Scientist: The target is glycine cleavage system H protein from Mycoplasmatota: MKKVINYLVLEKQENSNNYYLRLTAEMQDDIGTVGYVQFKNTDKKDFQKDDVFLALEASKAILTLKMPLDATVVEWNQQIIENPELISSADQNNNWIMILTNIDKKTFDSLEDF

The starting minibinder is: DPAASMRLYRVEVWRRDPKTGERTLIGSAIAPEVPASVSDAEARARLERYYLDLAREYAPPDVELEVRVIFLREIAQ

Modelled complex:
Amino acid sequence: MKKVINYLVLEKQENSNNYYLRLTAEMQDDIGTVGYVQFKNTDKKDFQKDDVFLALEASKAILTLKMPLDATVVEWNQQIIENPELISSADQNNNWIMILTNIDKKTFDSLEDF
Amino acid sequence: DPAASMRLYRVEVWRRDPKTGERTLIGSAIAPEVPASVSDAEARARLERYYLDLAREYAPPDVELEVRVIFLREIAQ
């Protein structure tokens, strides 16, 4: 099940309370080729809405990404750190930014369907 | 000289845990090409300053960040 918040997509994993977080395909196109990524606030796992979690620099944009809702980070995608261009690719296996959990059910259910 | 070359660098951003000393790679870049007329030392200093400034945006003042600049290759034109 996928939900949209602004330029982000949350995808609930099967048989799990974990979620992939990705850029929307429109945002991936809008920013172009990503040359720099840096995870922010990596010393904590519990994030509140609007906490900064990522900075990126791309050919068409420079962005600071903020957490779209309260969540806990399970895993940061090491592949996009090693290869920043993956974040704006269509490859669903590698373009995810992080895995999240502890998302409030009412909050998730209220999001716009993808 | 029209045969002037460019240098290509990778930049890595690391965070150091102040308690354990453990370093974690938290970001990276392939930096914009630098003219070979700029010395390697000056190129590294410019890239380190630029990416350290980016890395410190929204970072707590006490976070320990290190920028590592890695020469990749010299390229023609």
């Amino acid at each position: 099940m996928k939900k949209v918040i602004n330029y982000l997509v949350l995808e609930k994993q099967e048989n799990s309370n974990n979620y992939y977080l990705r850029l929307t395909a429109e945002m991936q196109d809008d920013i172009g080729t990503v040359g720099y990524v840096q995870f922010k606030n990596t010393d904590k796992k519990d994030f509140q809405k609007d906490d900064v979690f990522l900075a990126l620099e791309a050919s068409k944009a420079i962005l600071t990404l903020k957490m779209p809702l309260d969540a806990t980070v399970v895993e940061w995608n090491q592949q996009i750190i090693e290869n920043p261009e993956l974040i704006s690719s269509a490859d669903q296996n590698n373009n995810w930014i992080m895995i999240l959990t502890n998302i409030d059910k009412k909050t998730f259910d209220s999001l716009e369907d993808f | 000289d029209p045969a002037a070359s460019m240098r290509l660098y990778r930049v890595e951003v690391w965070r150091r845990d102040p308690k354990t000393g453990e370093r974690t790679l938290i970001g990276s870049a392939i930096a914009p090409e630098v003219p070979a007329s700029v010395s390697d030392a000056e190129a590294r200093a410019r890239l380190e300053r630029y990416y350290l400034d980016l890395a410190r945006e929204y970072a707590p003042p006490d976070v320990e960040l290190e920028v590592r600049v890695i020469f990749l290759r010299e390229i023609a034109q």

Where do they meet?

Colleague: The binder's second strand pairs with the target's strand at G35, V37 and F39. Its first helix and the following loop cover target Y36 through K40. Every structure and outcome here is computed, not measured. Substituted positions are always the binder's, and their contact partners the target's.

Scientist: R10 hydrogen-bonds to the E82 backbone, and G27 grazes V37, Q38 and I81. Would R to F at position 10 with G to A at 27 likely compromise the binder's hold?

Colleague: Yes, likely so. The mutant has no reliable pose. Phenylalanine cannot make that bond, and alanine may crowd the paired strands.

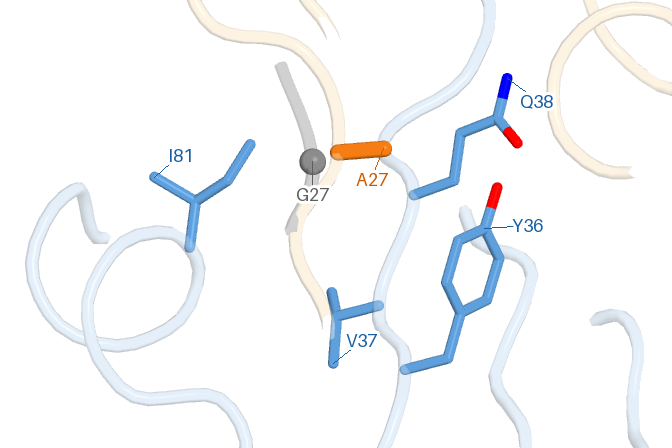
G to A at 27 near target V37, Q38 and I81, with the old side chain gray, the new orange and target residues blue. Throughout, dashed lines are the polar contacts of just the one model drawn; the discussion ignores those that don't recur across predictions.

Scientist: I26 pairs with F39 and rests against Q38 and T42; A59 has no steady partner. Is binding worse or better with I to V at 26 and A to E at 59?

Colleague: Much better, most likely, so this becomes the parent, the design to beat. V26 keeps F39 and T42, while E59 lies against K40 and bonds to the N41 backbone. Binder L25 and Y58 gain hydrogen bonds too. A snugger strand or an acid beside lysine could explain it.

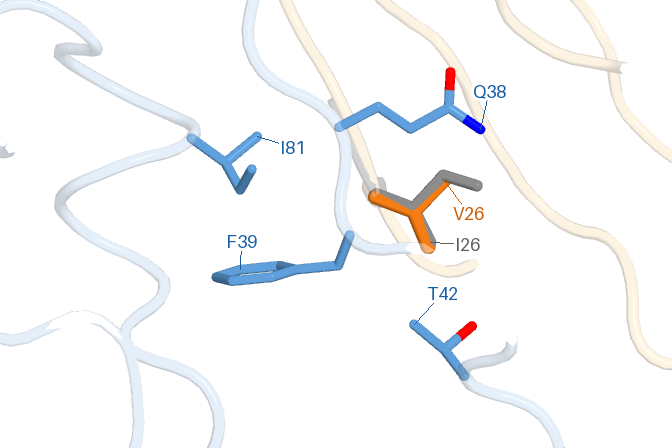
I to V at 26 near target Q38, F39 and T42.

Scientist: L25 touches I81 and bonds through its backbone to Q78; Y51 leans on Y36. Does L to Q at 25 with Y to Q at 51 destabilize the association?

Colleague: Yes, greatly, in the prediction. No dependable pose emerges, perhaps because polar glutamines replace two hydrophobic contacts.

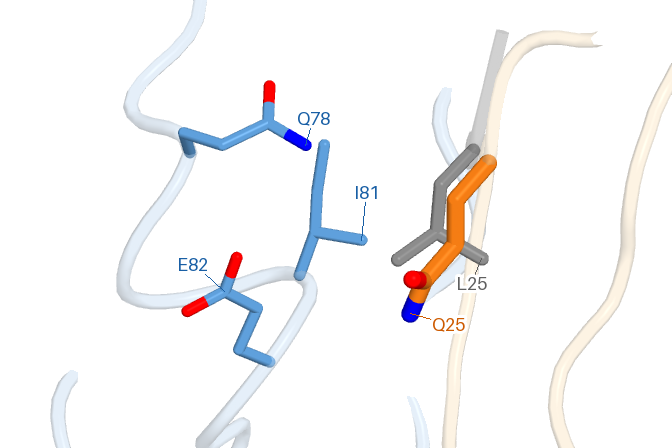
L to Q at 25 near target Q78, I81 and E82.

Scientist: Y50 hydrogen-bonds to target E57, and L65 grazes Q38. Does the binder bind better with Y to R at 50 and L to F at 65?

Colleague: Yes, better as modelled, and both enter the parent. R50 forms a salt bridge with E57, plausibly the main gain, since F65 still only grazes Q38. V26 also settles against Q38.

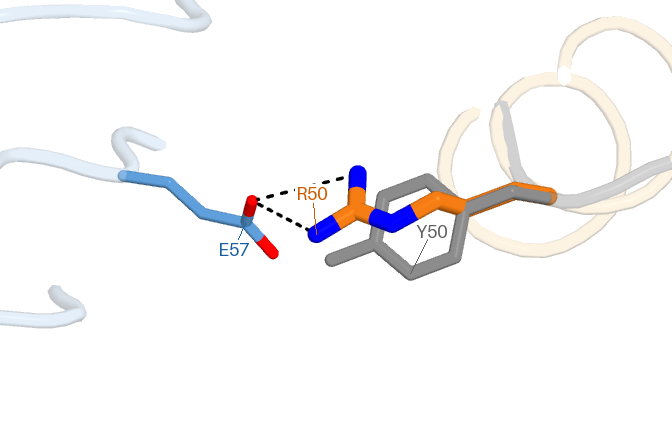
Y to R at 50 near target E57.

Scientist: Would V to I at 26, on Q38 and F39, with R to F at 50, the salt-bridge position, likely loosen the hold?

Colleague: Yes, probably severely. I26 keeps those contacts, but F50 shifts to I62, and strand bonds to V37 and G35 vanish. Losing the charge pair may unseat the strand.

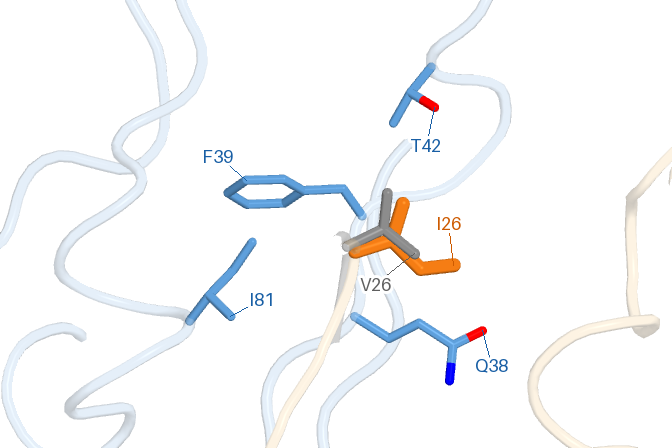
V to I at 26 near target Q38, F39 and T42.

Scientist: Y58 covers V52 and T64, its backbone bonding to N41, which P60 brushes. Worse or better with Y to N at 58 and P to A at 60?

Colleague: Most likely neither, so the parent stays. N58 loses only T64, and A60 has no steady contact. The ring seems dispensable here.

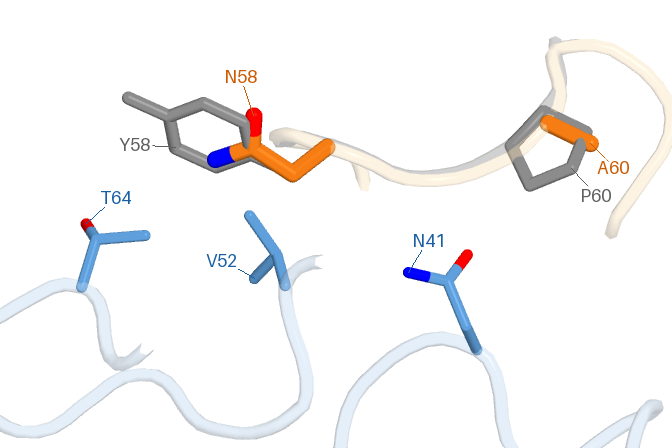
Y to N at 58 and P to A at 60 near target N41, V52 and T64.

Scientist: V13 grazes Q38; L54 sits on Y36, its backbone bonding to K40. Is the association less stable with V to T at 13 and L to I at 54?

Colleague: Yes, predicted stability falls. T13 hydrogen-bonds to Y36 and I54 keeps both contacts, but binder V26 leaves Q38. Isoleucine's early branching may suit the helix less.

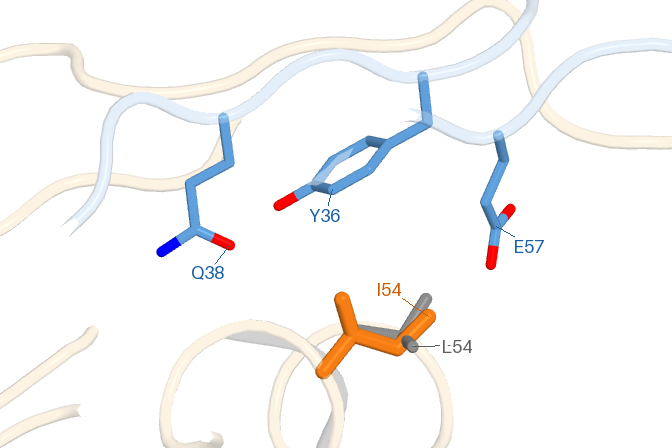
L to I at 54 near target Y36, Q38 and E57.

Scientist: Is binding better pairing V to T at 13, beside Q38, with Y to D at 58, over V52 and T64?

Colleague: No, computed to be worse. T13 merely grazes Q38, D58 loses T64, and binder V26 again leaves Q38. A charge beside hydrophobic V52 may be costly.

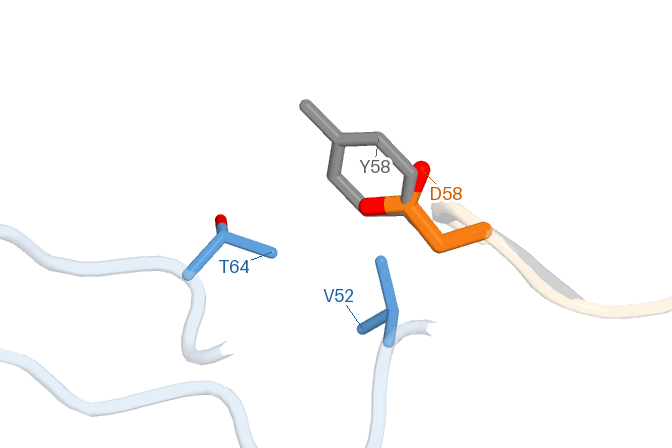
Y to D at 58 near target V52 and T64.

Scientist: I30 pairs with G35. Would I to N at 30, with L to I at 54 on Y36, likely compromise the hold?

Colleague: Yes, it likely weakens. Both keep their contacts and N30 adds P84, so the contacts don't explain it.

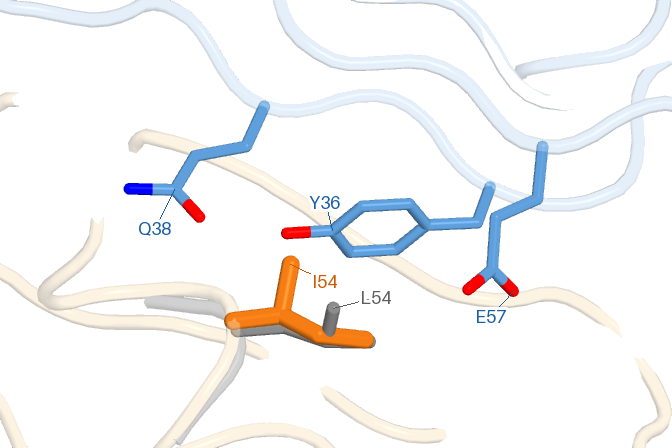
L to I at 54 near target Y36, Q38 and E57.

Scientist: Worse or better combining L to I at 54, on Y36, and Y to D at 58, on V52 and T64?

Colleague: Worse, most likely. I54 retains Y36, but D58 drops T64 and binder V26 drops Q38. Both substitutions recur in weaker mutants, though never alone.

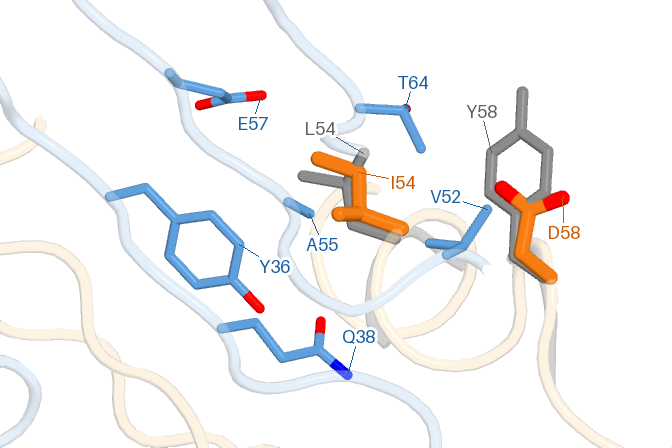
L to I at 54 and Y to D at 58 near target Y36, V52 and T64.

Scientist: V26 contacts Q38 and F39, and A29 touches Y36. Does V to R at 26 with A to S at 29 destabilize the association?

Colleague: Yes, sharply, by prediction. R26 keeps F39 but trades Q38 for a hydrogen bond to T42; S29 stays on Y36. These snug positions may prefer compact, nonpolar side chains.

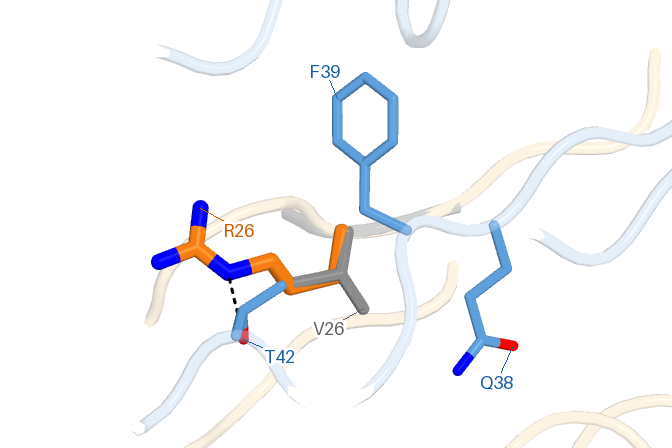
V to R at 26 near target Q38, F39 and T42.

Scientist: R15 lies against D43. Is binding better with R to F at 15 and Y to L at 58, over V52 and T64?

Colleague: No, expected to be worse. Both keep their partners, but binder L25 loses Q78 and V26 loses Q38. Phenylalanine may be a poor neighbor for acidic D43.

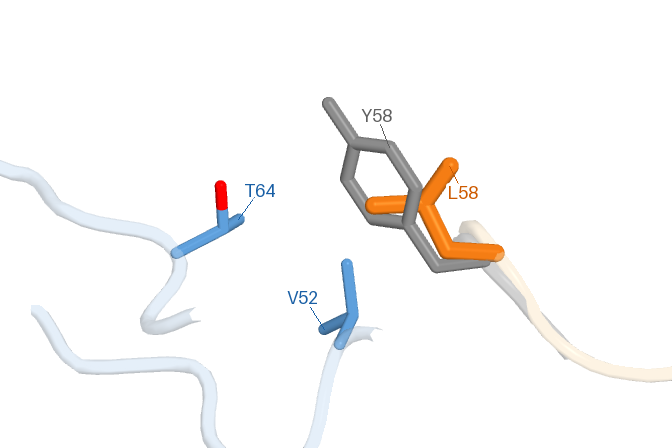
Y to L at 58 near target V52 and T64.

Scientist: Binder A55 bonds through its backbone to Q38 and K40; R56 grazes K40. Would A to V at 55 with R to D at 56 likely loosen the hold?

Colleague: Yes, probably. Their contacts persist, yet binder L25 and V26 again lose Q78 and Q38. Valine's bulk might nudge the binder aside.

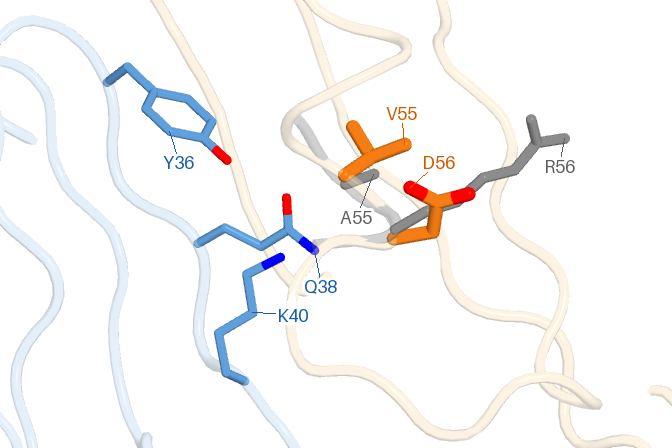
A to V at 55 and R to D at 56 near target Y36, Q38 and K40.

Scientist: Worse or better with R to H at 15, against D43, and I to L at 30, paired with G35?

Colleague: Most likely neither; the parent stays. H15 adds a hydrogen bond to D43 and L30 keeps the pairing, so both look like adequate stand-ins.

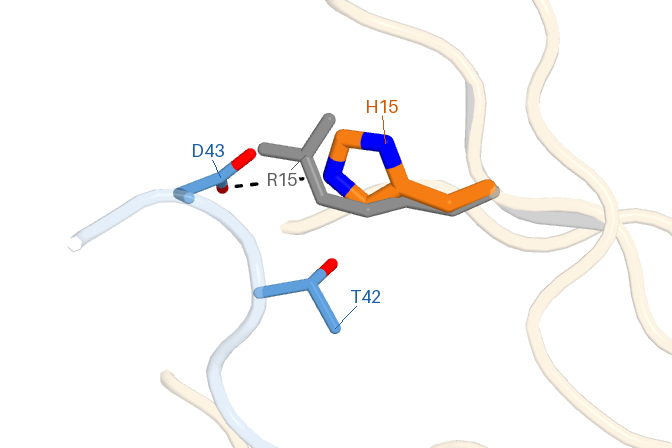
R to H at 15 near target T42 and D43.

Scientist: S28 pairs with V37, touches I81 and bonds to its backbone. Does S to D at 28, with R to D's neighbor-grazing position 56 instead going from R to Y beside K40, destabilize the association?

Colleague: Yes, markedly, as modelled, leaving no trustworthy pose. Aspartate probably buries a charge against a backbone carbonyl that needs a donor, though Y56 may contribute.

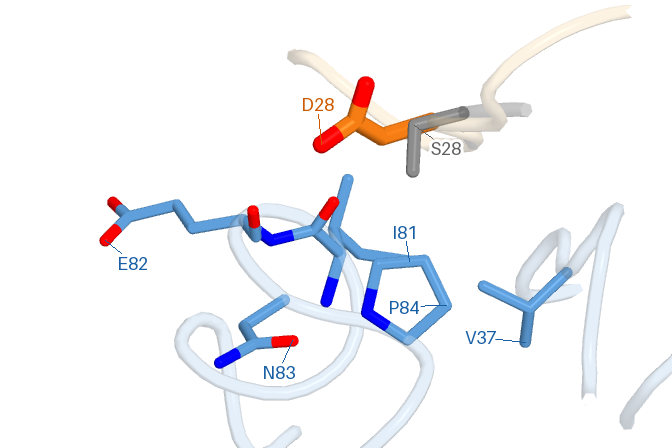
S to D at 28, overlaid on the parent's pose, near target V37, I81 and E82.

Scientist: Is binding better with A to Q at 29, on Y36, and R to E at 50, bridged to target E57?

Colleague: No, predicted to be far worse, with no credible pose. E50 would repel E57, and glutamine may not fit against Y36.

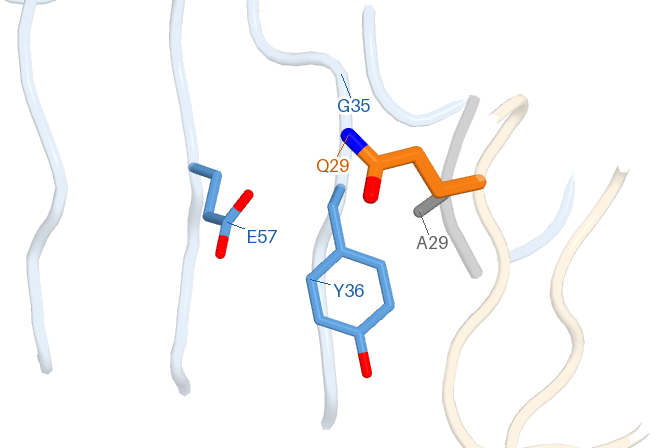
A to Q at 29 near target G35, Y36 and E57.

Scientist: Would I to K at 30, paired with G35, and F to L at 65, grazing Q38, likely compromise the hold?

Colleague: Yes, likely, although K30 keeps G35, touches P84 and forms a salt bridge with E85. L65 still grazes Q38, but binder V26 moves from Q38 to T42. An exposed charge pair may not repay that shift.

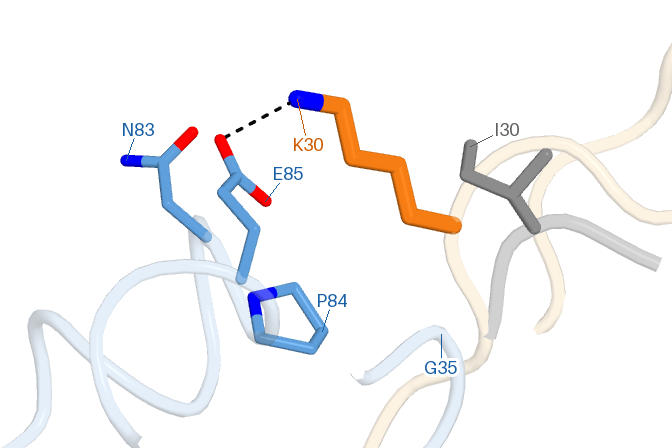
I to K at 30 near target G35, P84 and E85.

Scientist: K19 has no steady partner, and P60 brushes N41. Worse or better with K to A at 19 and P to A at 60?

Colleague: Most likely neither. The alanines make no steady contact, suggesting these loop positions matter little.

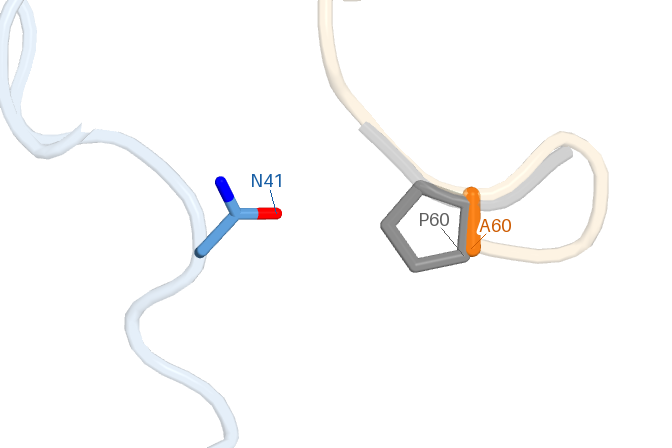
P to A at 60 near target N41.

Scientist: Which design is best overall?

Colleague: The parent carrying V26, R50, E59 and F65, predicted to bind far better than the start, with a confidently modelled interface: DPAASMRLYRVEVWRRDPKTGERTLVGSAIAPEVPASVSDAEARARLERRYLDLAREYEPPDVEFEVRVIFLREIAQ

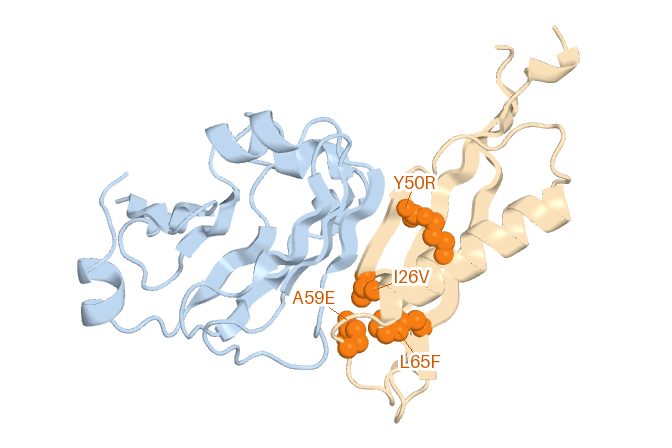
The final complex, target pale blue and binder pale orange, with substituted side chains as orange spheres.

Scientist: What does this target want from a binder?

Colleague: The predictions favor a strand whose positions 26, 28 and 30 pair with target F39, V37 and G35, with compact valine at 26 and serine at 28 bonding to I81. They favor hydrophobic L25 on I81, and A29, Y51 and L54 around Y36. Arginine at 50 complements target E57, while A55 and glutamate at 59 engage the K40 region.

They disfavor an acid or phenylalanine at 50, charges at 26 or 28, aspartate at 58, and isoleucine or valine at 54 and 55 respectively. Because substitutions come in pairs, each preference remains an inference.